Designing a nanobody against gluconolactonase

The target is gluconolactonase from Zymomonas mobilis subsp. mobilis.

Target sequence: NGSTIGKITKFSPRLDAILDVSTPIEVIASDIQWSEGPVWVKNGNFLLFSDPPANIMRKWTPDAGVSIFLKPSGHAEPIPAGQFREPGSNGMKVGPDGKIWVADSGTRAIMKVDPVTRQRSVVVDNYKGKRFNSPNDLFFSKSGAVYFTDPPYGLTNLDESDIKEMNYNGVFRLSPDGRLDLIEAGLSRPNGLALSPDETKLYVSNSDRASPNIWVYSLDSNGLPTSRTLLRNFRKEYFDQGLAGLPDGMNIDKQGNLFASAPGGIYIFAPDGECLGLISGNPGQPLSNCCFGEKGQTLFISASHNVVRVRTKTFG

Starting nanobody, numbered sequentially along the chain: QVQLQESGGGLVQPGSSLRLSCAASGFTFSSYWMHWVRQAPGKGPEWVSSISYSGSSTNYATSVKGRFSISRDNPSKTLYLQMNSLRPEDSAVYYCARESGYDSRGWESYYFDYRGQGTQVTVSS

The predicted pose of the binder on its target:
């Protein structure tokens, strides 16, 4: 109630069209084990976010504060000993069917949740007969296709997990008719992703400290990548400056400005790739993911033990 | 100047209880999440428990849940770990630690900028 964190840094006057640097970064939730994957549910006007190590999906409203929406949010209890670092849900989006689609690290699937009954069902849990690693984030196209990432972060020992069936960490596209394509197999730690509003670009973060990059893929008319370029490498921020976080979740506004987690906070990139500003937490506090909510001018951010919000001039 | 000093360890039999204390000084104790971490001989550090600023949220490793209880007293700048139903596998040096960060994508989940010298807990079979 009324507390704030961090600061906003302007790198370009173009940031002035997006948000005011004096805007507070307001704390709306505290005492979270670890916040991730926020999503705004317009039908009902509430925020959901994941607490992956706690295996809880949490709900926030201004009137009631934080409550439990699903427990377990991911893997059914009891959790198999020694198999999961993060048995819960992670990234979430409202799908074209009005349900909450979930990158469910612990269930090792893309799941969907009915927001009224809270019943869960599997959308997809394997590719060519092999189970996913631990899906982390997802993003819808306008046509209803969903792109999602499959790093090993939910699994104990990561790439060396005893239960990992794939020898890669994939980025996938699931079409509305059910066709599943592996669109990138070469990233060490694919994590957050977003589509440009015209859907000519797919942004993908790689959360590996050895290769802490945000990539931009050019997409053909079928939504498949044809080439890629580097938007930004964050080795300097991670190693030289010691800033908290790695490239993680992201979202995009209606103008195509990318809001991307990386060492130091949420970076704001214009469609031409210029870095306009940075929303930072307190020292050592990573900001892992974000979503637009309310009437589209509130950016909700998962900030370690907190969830915070920032008012924007732009619309998500 | 930041100091954390653990106490309360000892040699006990299986099934016994111990209460560990950690005295903090040199910083605003109530502004930090605090943790207990343990390290058995020949093993890497193992996270045990965490507690929020006010004490209202507590978390436990699966191996100790239901047996251990973390608490804090902010006025006295003291962190506690109540350990019940001790087992030989609980034998370790126990450290209290101040959280400085979290890396859910790496080997370590929590970063700690300060920890104490530790207190030995030995549970003999």
């Amino acid at each position: 109630n009324g507390s704030t964190i961090g600061k906003i840094t302007k790198f370009s006057p173009r940031l002035d069209a997006i948000l005011d640097v004096s805007t507070p970064i307001e704390v709306i939730a505290s005492d979270i084990q670890w916040s991730e994957g926020p999503v705004w549910v317009k039908n009902g006007n509430f925020l959901l976010f994941s607490d992956p190590p706690a295996n809880i999906m949490r709900k926030w409203t201004p009137d009631a504060g934080v409550s439990i929406f699903l427990k377990p949010s991911g893997h059914a209890e009891p959790i198999p000993a020694g198999q999961f670092r993060e048995p819960g849900s992670n990234g979430m989006k409202v799908g074209p069917d009005g349900k909450i689609w979930v990158a469910d690290s612990g269930t090792r699937a893309i799941m969907k949740v009915d927001p009224v009954t809270r019943q869960r069902s599997v959308v997809v849990d394997n590719y060519k007969g092999k189970r996913f690693n631990s899906p982390n984030d997802l993003f819808f196209s306008k046509s209803g296709a969903v792109y999602f990432t499959d790093p090993p972060y939910g699994l104990t020992n990561l790439d060396e997990s005893d239960i990992k069936e794939m020898n890669y960490n994939g980025v996938f596209r699931l079409s509305p008719d059910g066709r599943l394509d592996l669109i990138e197999a070469g990233l060490s730690r694919p994590n957050g992703l977003a589509l440009s509003p015209d859907e000519t670009k797919l942004y993908v973060s790689n959360s590996d400290r050895a290769s802490p990059n945000i990539w931009v893929y050019s997409l053909d008319s079928n939504g498949l990548p044809t080439s890629r370029t580097l938007l930004r490498n964050f080795r300097k921020e991670y190693f030289d400056q010691g800033l908290a976080g790695l490239p993680d979740g992201m979202n995009i506004d209606k103008q195509g400005n990318l809001f991307a987690s990386a060492p130091g906070g949420i970076y704001i990139f214009a469609p031409d790739g210029e870095c306009l500003g940075l929303i930072s937490g307190n020292p050592g506090q990573p900001l892992s993911n974000c979503c637009f909510g309310e009437k589209g001018q509130t950016l909700f951010i998962s900030a370690s033990h907190n969830v915070v919000r920032v008012r924007t001039k732009t619309f998500g | 100047q930041v100091q954390l000093q653990e106490s309360g360890g000892g040699l006990v039999q299986p099934g016994s209880s111990l209460r560990l204390s950690c005295a903090a000084s040199g910083f605003t104790f109530s502004s930090y999440w605090m943790h207990w971490v343990r390290q058995a001989p020949g093993k890497g550090p193992e996270w045990v428990s965490s507690i929020s600023y006010s004490g209202s949220s507590t978390n436990y490793a699966t191996s100790v849940k239901g047996r251990f209880s973390i608490s804090r007293d902010n006025p006295s700048k003291t962190l506690y770990l109540q350990m019940n139903s001790l087992r030989p596998e609980d034998s370790a040096v126990y450290y209290c630690a101040r959280e400085s960060g979290y890396d859910s994508r790496g080997w370590e989940s929590y970063y700690f900028d300060y920890r104490g010298q530790g207190t030995q807990v030995t549970v003999s079979s």

All structures and effects on binding described here come from computation, not from experiment.

1. What does S52->R + Y53->N + D103->W + S104->R do in the binder's CDR2 and CDR3 loops? It scores as poorly as the starting design, which remains the parent. Despite the added positive charge, the model cannot place either version reliably on the target, so there are no contacts to compare.

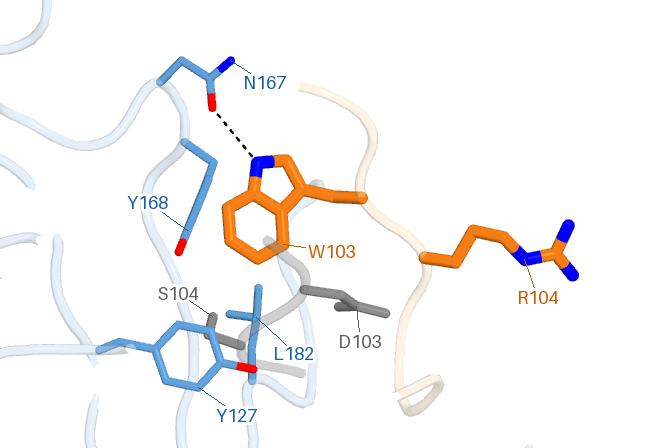
D103->W and S104->R near target Y127, N167 and Y168, with the old binder overlaid on the new pose, old side chains gray, new ones orange and target residues blue. Each close-up shows one of several predicted models, with close polar atoms joined by dashes; a bond that most other predictions lack is treated as absent in the text.

2. How does W33->R + Y102->W + S104->H fare in CDR1 and CDR3? It scores level with the parent and is set aside. This mix of rings and charge still leaves the binder's position uncertain.

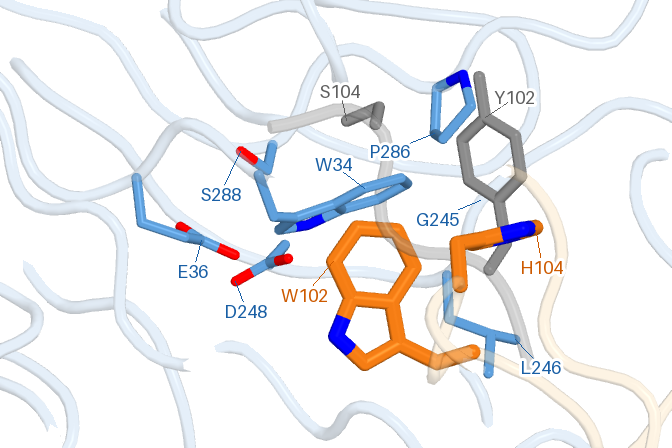
Y102->W and S104->H near target W34, E36 and D248, with the old binder overlaid on the new pose.

3. What follows from S104->W + R105->F + G106->E + W107->S + E108->G in CDR3? The set is computed to be highly favorable and gives the new parent. A defined interface appears. Binder W104 rests against target W34 and E86, and its backbone hydrogen-bonds to target R85. Binder F105 nestles among target Y153, S207, G245, L246 and D248, while binder E106 forms a salt bridge with target R209. Binder S107 and G108 only graze target R85. A ring in a partly hydrophobic site and an acid beside an arginine both make chemical sense, but no single mutation can take the credit.

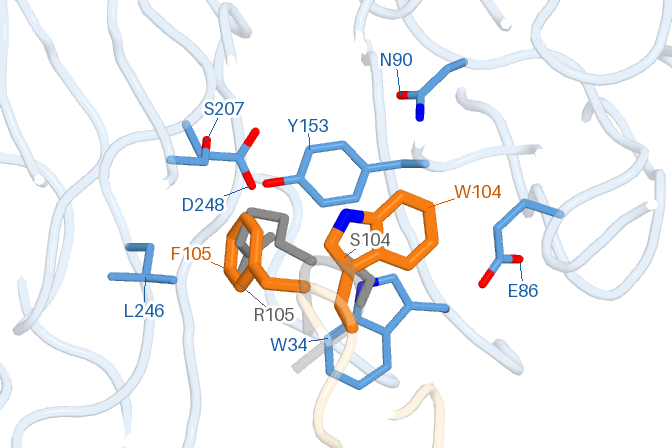
R105->F and S104->W among target W34, E86, Y153, L246 and D248.

4. What is the effect of E99->Q + Y102->L, earlier in CDR3? It scores far below the parent. There, binder E99 hydrogen-bonds to target H305, and binder Y102 lies against target W34 while hydrogen-bonding to target E86. Glutamine lacks the charge, and leucine has neither ring nor hydroxyl. Either loss could explain why the variant no longer docks convincingly.

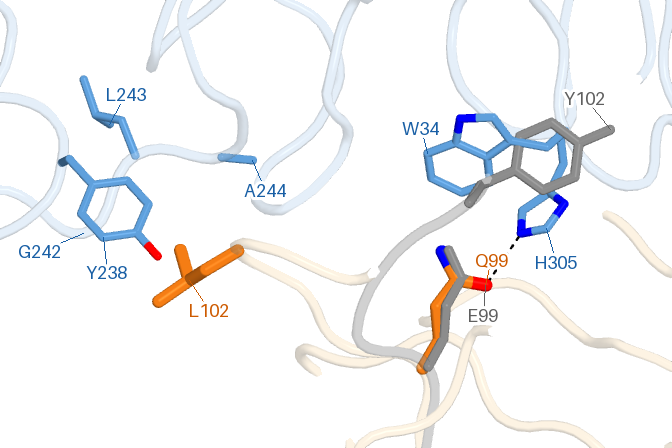
Y102->L and E99->Q with target W34 and H305, the old binder superposed on the new pose.

5. How does W33->Y + S57->T + Y114->S, spread across the CDRs, compare? By the model, it is much less likely to bind and has no dependable placement. In the parent, W33 covers target D31, I32, Q33 and H305, binder S57 hydrogen-bonds to the target D31 backbone, and binder Y114 makes no lasting contact. Tyrosine may be too small to replace tryptophan's broad face, though that mutation is not tested alone.

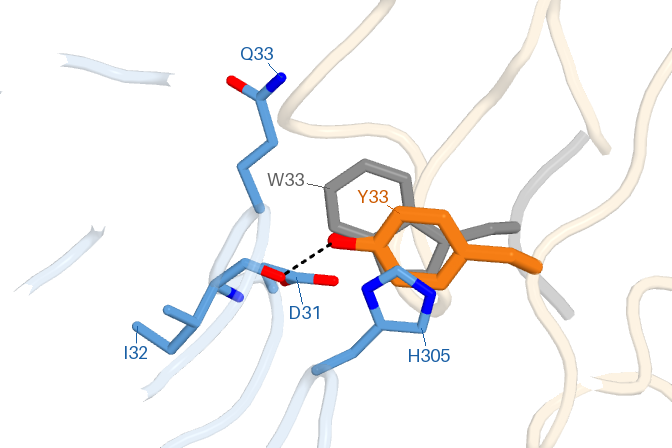
W33->Y beside target D31, I32, Q33 and H305.

6. And S52->N + E99->Q + Y102->M, in CDR2 and CDR3? This is computed to be strongly unfavorable, leaving no clear binding arrangement. Binder S52 hydrogen-bonds to target D31 in the parent, where the larger asparagine may fit poorly. As in trial 4, the binder also loses the charge facing target H305 and the tyrosine facing target W34 and E86, which suggests a shared cause.

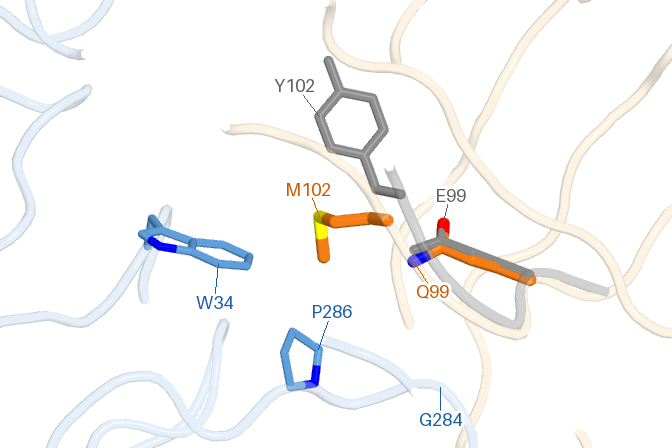
Y102->M and E99->Q with target W34, G284 and P286, the old binder superposed on the new pose.

7. What does Y111->T do alone in CDR3? It scores about the same as the parent and is not kept. Neither side chain holds a contact with the target, which may explain the tolerance. Elsewhere, binder W33 gains a hydrogen bond to target H305, while binder S57 loses its bond to the target D31 backbone and binder W104 its packing against target W34.

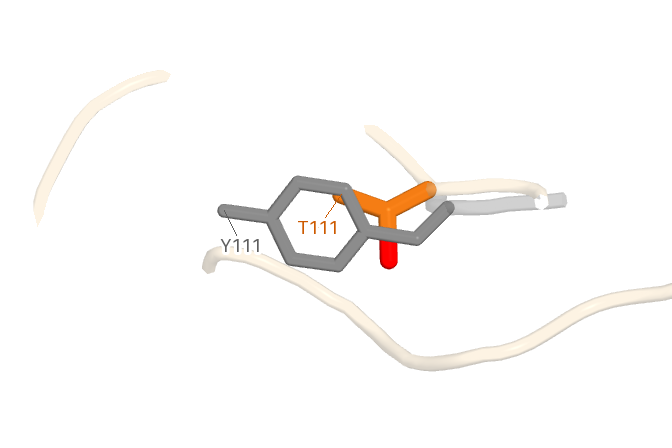
Y111->T, with no target residue near enough to draw.

8. What about S50->T + S57->T + Y111->T, in CDR2 and CDR3? It scores above the parent and replaces it. Binder T57 retains serine's hydrogen bond to the target D31 backbone, and binder positions 50 and 111 remain without stable contacts. Since Y111->T alone is neutral, the added methyl groups in CDR2 probably play a part, but the contacts do not explain the gain.

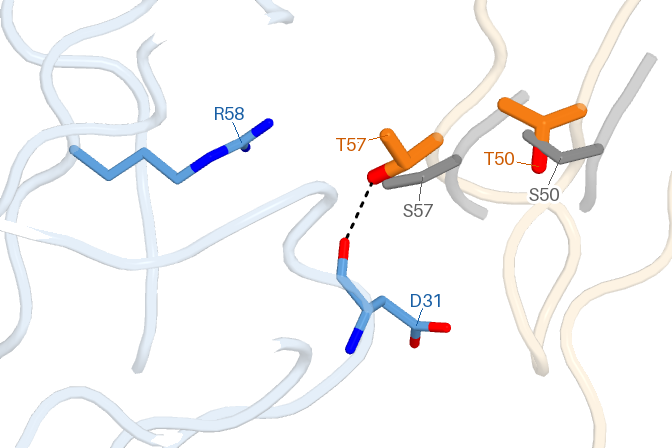
S57->T and S50->T with target D31 and R58.

9. Where does W33->D + S56->H + E99->N + W104->H + E106->Q leave the design? Far below the parent, with no trustworthy pose. Aspartate replaces the large ring beside target D31 and could repel that acid. The binder also changes its partners for target H305 (position 99), E86 and Y153 (position 104) and R209 (position 106), and adds bulk at position 56 near target D31. These effects cannot be separated.

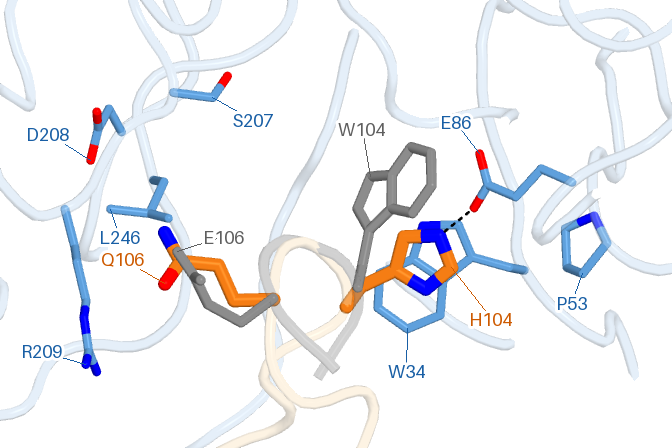
W104->H and E106->Q near target W34, E86 and R209.

10. How does the model judge T50->S + W104->R + S107->E? It is about as likely to bind as the parent, which stays. Where binder W104 leans on target E86 and Y153, arginine meets target W34 and forms salt bridges with target E36 and E86, keeping the backbone bond to target R85. Binder E107 pairs with target R209, and binder position 50 remains disengaged. The new charge pairs bring no net gain, perhaps because stripping water from charged groups is costly.

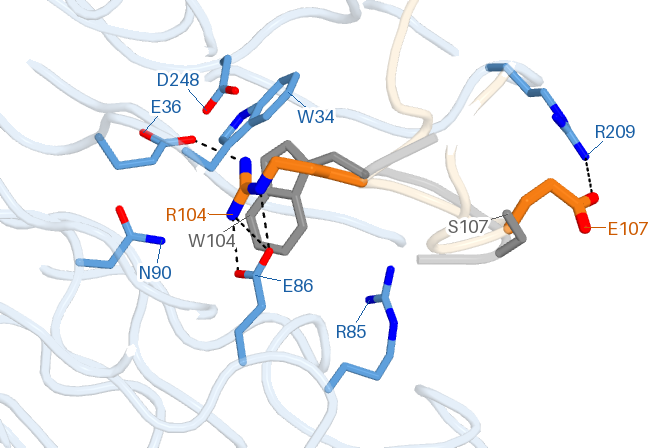
W104->R and S107->E among target W34, E36, E86 and R209.

11. What comes of T50->V + T57->S + W104->R + F105->Y + S107->L? It scores slightly above the parent and is carried forward. Binder R104 bridges the acidic cluster of target E36, E86 and D248. Binder Y105 keeps phenylalanine's packing and adds a hydrogen bond to target D248. Both seem suited to this acidic site, though neither is isolated. Binder S57 now only brushes target D31, and binder Y53 loses contact with target S30, possibly limiting the gain. Binder V50 and L107 add no contacts.

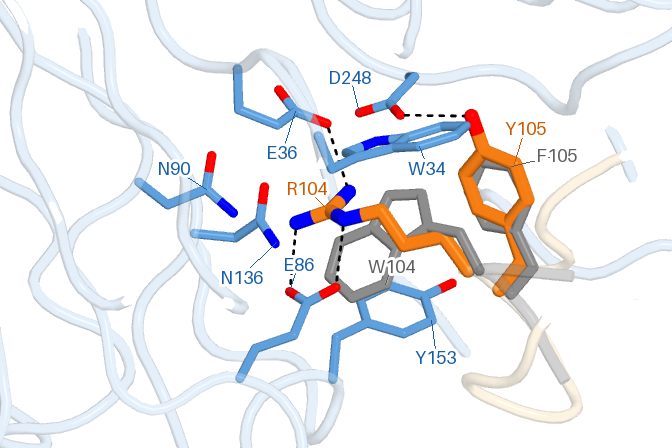
W104->R and F105->Y among target E36, E86, Y153 and D248.

12. What happens with S54->R + D103->Q + G108->E? The result is computed to be very unfavorable, and the model no longer settles on a pose. In the parent, S54 hydrogen-bonds to target D31, while binder D103 and G108 skim target R85. Although the new charges look complementary, arginine may crowd CDR2, or CDR3 may need its aspartate or flexible glycine to take shape.

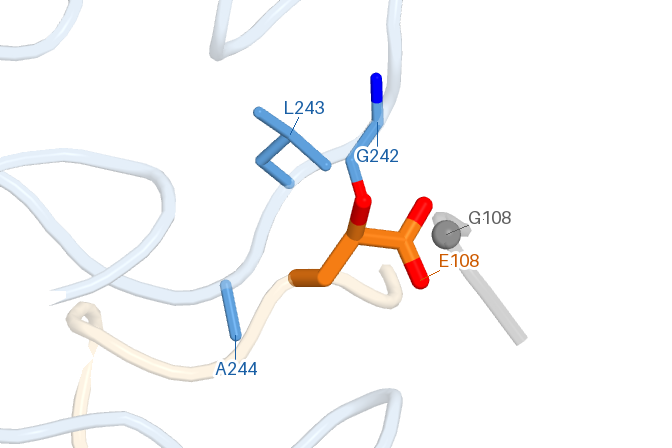
G108->E near target G242, L243 and A244, with the old binder overlaid on the new pose.

13. How does V50->I + G101->H + L107->S perform? It is far more likely to bind, by the model, and becomes the parent. In CDR2, the longer isoleucine reaches target Q33, which valine does not. In CDR3, H101 finds no regular partner and S107 still just grazes target R85. Binder N59 gains a hydrogen bond to the target P53 backbone, and binder framework K65 a salt bridge to target E77, so the set may seat the whole nanobody better.

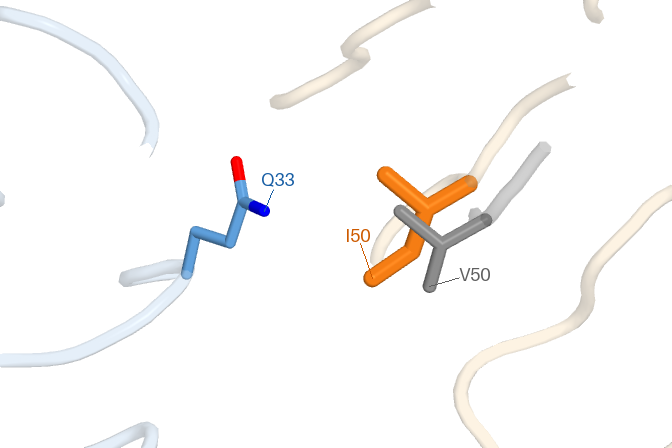
V50->I beside target Q33.

14. What does Y53->R + S54->T + S57->T do within CDR2? It is computed to be slightly favorable and is adopted. Binder T54 keeps a hydrogen bond to target D31 and adds packing, binder T57 keeps the bond to that residue's backbone, and binder S56 gains a bond to it too. The backbone bonds from binder positions 53 and 54 disappear, and R53 has little contact. The gain may reflect a snugger group of hydroxyls around the aspartate.

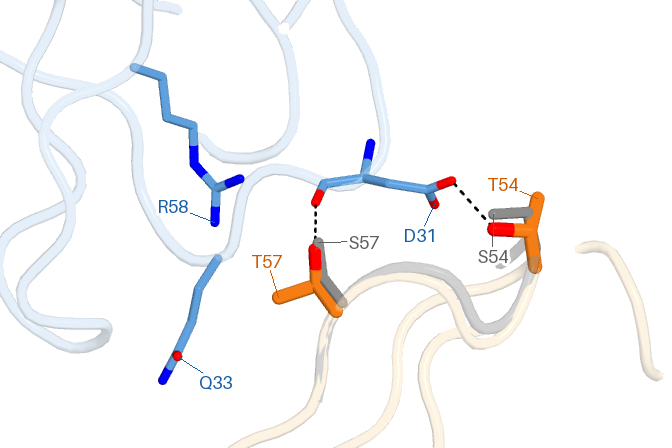
S57->T and S54->T with target D31, Q33 and R58.

15. What is the result of E99->F alone in CDR3? It scores far below the parent. Phenylalanine cannot make glutamate's hydrogen bond to target H305 and finds no replacement contact. Binder I50 also loses target Q33, and binder R104 and Y105 lose target Y153. New contacts with target D31, A81 and R85 do not compensate. The glutamate appears to help position the wider interface, although the ring's bulk could also be disruptive.

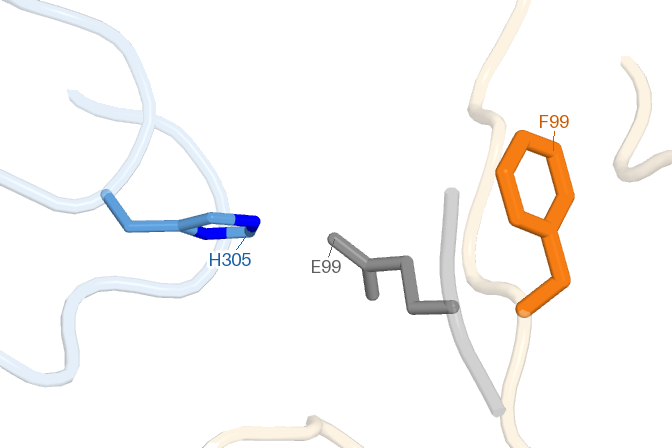
E99->F beside target H305.

16. How does T54->S + T57->S + H101->Y compare? It is computed to be roughly neutral, and the parent stays. Both serines preserve the hydrogen bonds to target D31, though packing at binder position 54 is lost, suggesting that the hydroxyls matter more than the methyls. Neither ring at binder position 101 engages the target consistently.

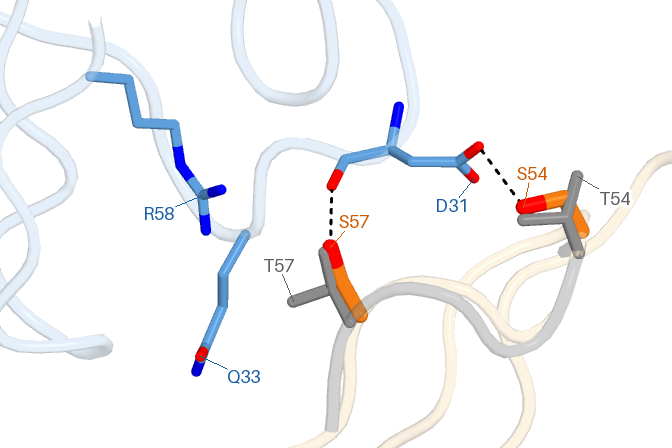
T57->S and T54->S with target D31, Q33 and R58.

17. What does Y105->V do by itself in CDR3? By the model, the variant is much less likely to bind. Valine still touches target Y153, S207 and L246 but no longer reaches target G245 or D248, and it has no hydroxyl to offer. Binder contacts with target D31, W34 and E86 also thin out, despite new hydrogen bonds to target Y238 and R85. This site seems to need an aromatic ring's reach, beyond simple hydrophobicity.

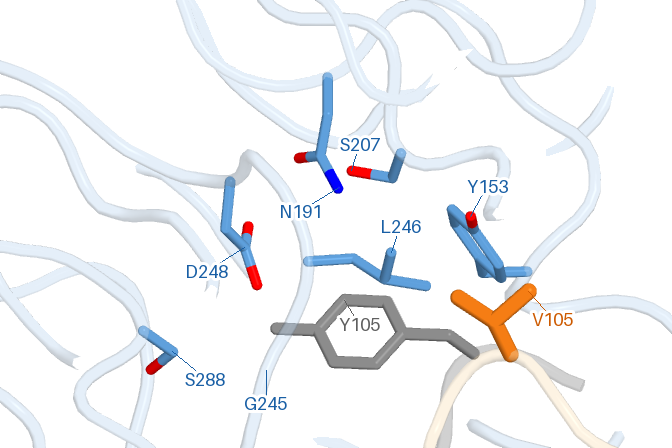
Y105->V among target Y153, S207, G245, L246 and D248.

18. What follows from T54->S + T57->Y + H101->S? It scores slightly below the parent. Binder Y57 trades the bond to the target D31 backbone for packing against target D31, Q33 and A54 and a hydrogen bond to Q33. Binder S54 still bonds to target D31, and binder S101 stays uninvolved. The dip may arise elsewhere: binder N59 loses its bond to target P53, binder R104 leaves target Y153, and binder E106 approaches the like-charged target D208.

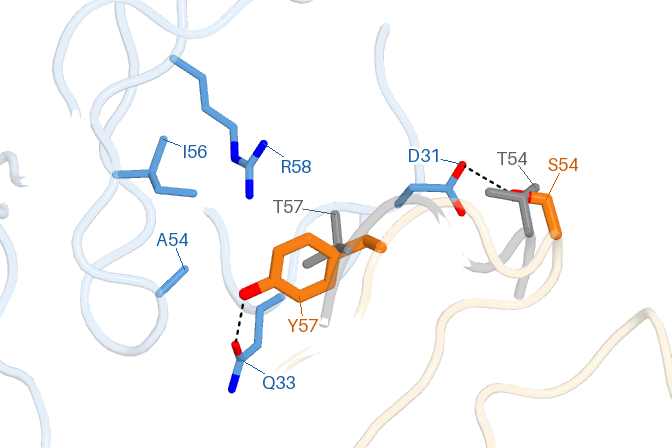
T57->Y and T54->S with target D31, Q33 and A54.

The best design overall comes from trial 14 and scores far above the start: QVQLQESGGGLVQPGSSLRLSCAASGFTFSSYWMHWVRQAPGKGPEWVSIISRTGSTTNYATSVKGRFSISRDNPSKTLYLQMNSLRPEDSAVYYCARESHYDRYESGSYTFDYRGQGTQVTVSS

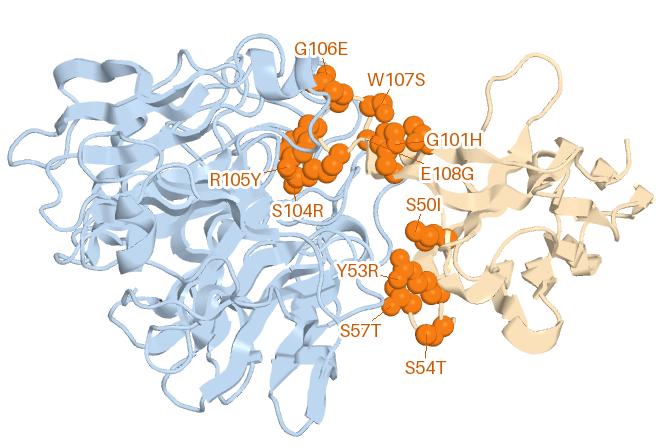
The final complex, with the target pale blue, the binder pale orange and side chains that differ from the start as orange spheres.

Against this target, the predictions favor an aromatic residue at binder position 105, lying against target Y153 and L246, with tyrosine also bonding to target D248. They favor glutamate at binder position 99, facing target H305. Single mutations support both choices.

The remaining preferences rest on combined mutations and modelled contacts. In CDR3, they are tyrosine at 102 for target W34 and E86, arginine at 104 for target E36 and E86 (tryptophan is also tolerated), and glutamate at 106 for target R209. The target's D31 to Q33 loop suits a broad tryptophan at binder position 33, isoleucine at 50, and small hydroxyl side chains at 52, 54, 56 and 57. Binder N59 and K65 extend the interface to target P53 and E77.

The predictions argue against shrinking the binder's rings at 33 and 105, making 102 aliphatic, removing the acid at 99, or putting long charged residues at 54 and 108 while changing 103. Extra salt bridges or packing contacts do not by themselves ensure better predicted binding.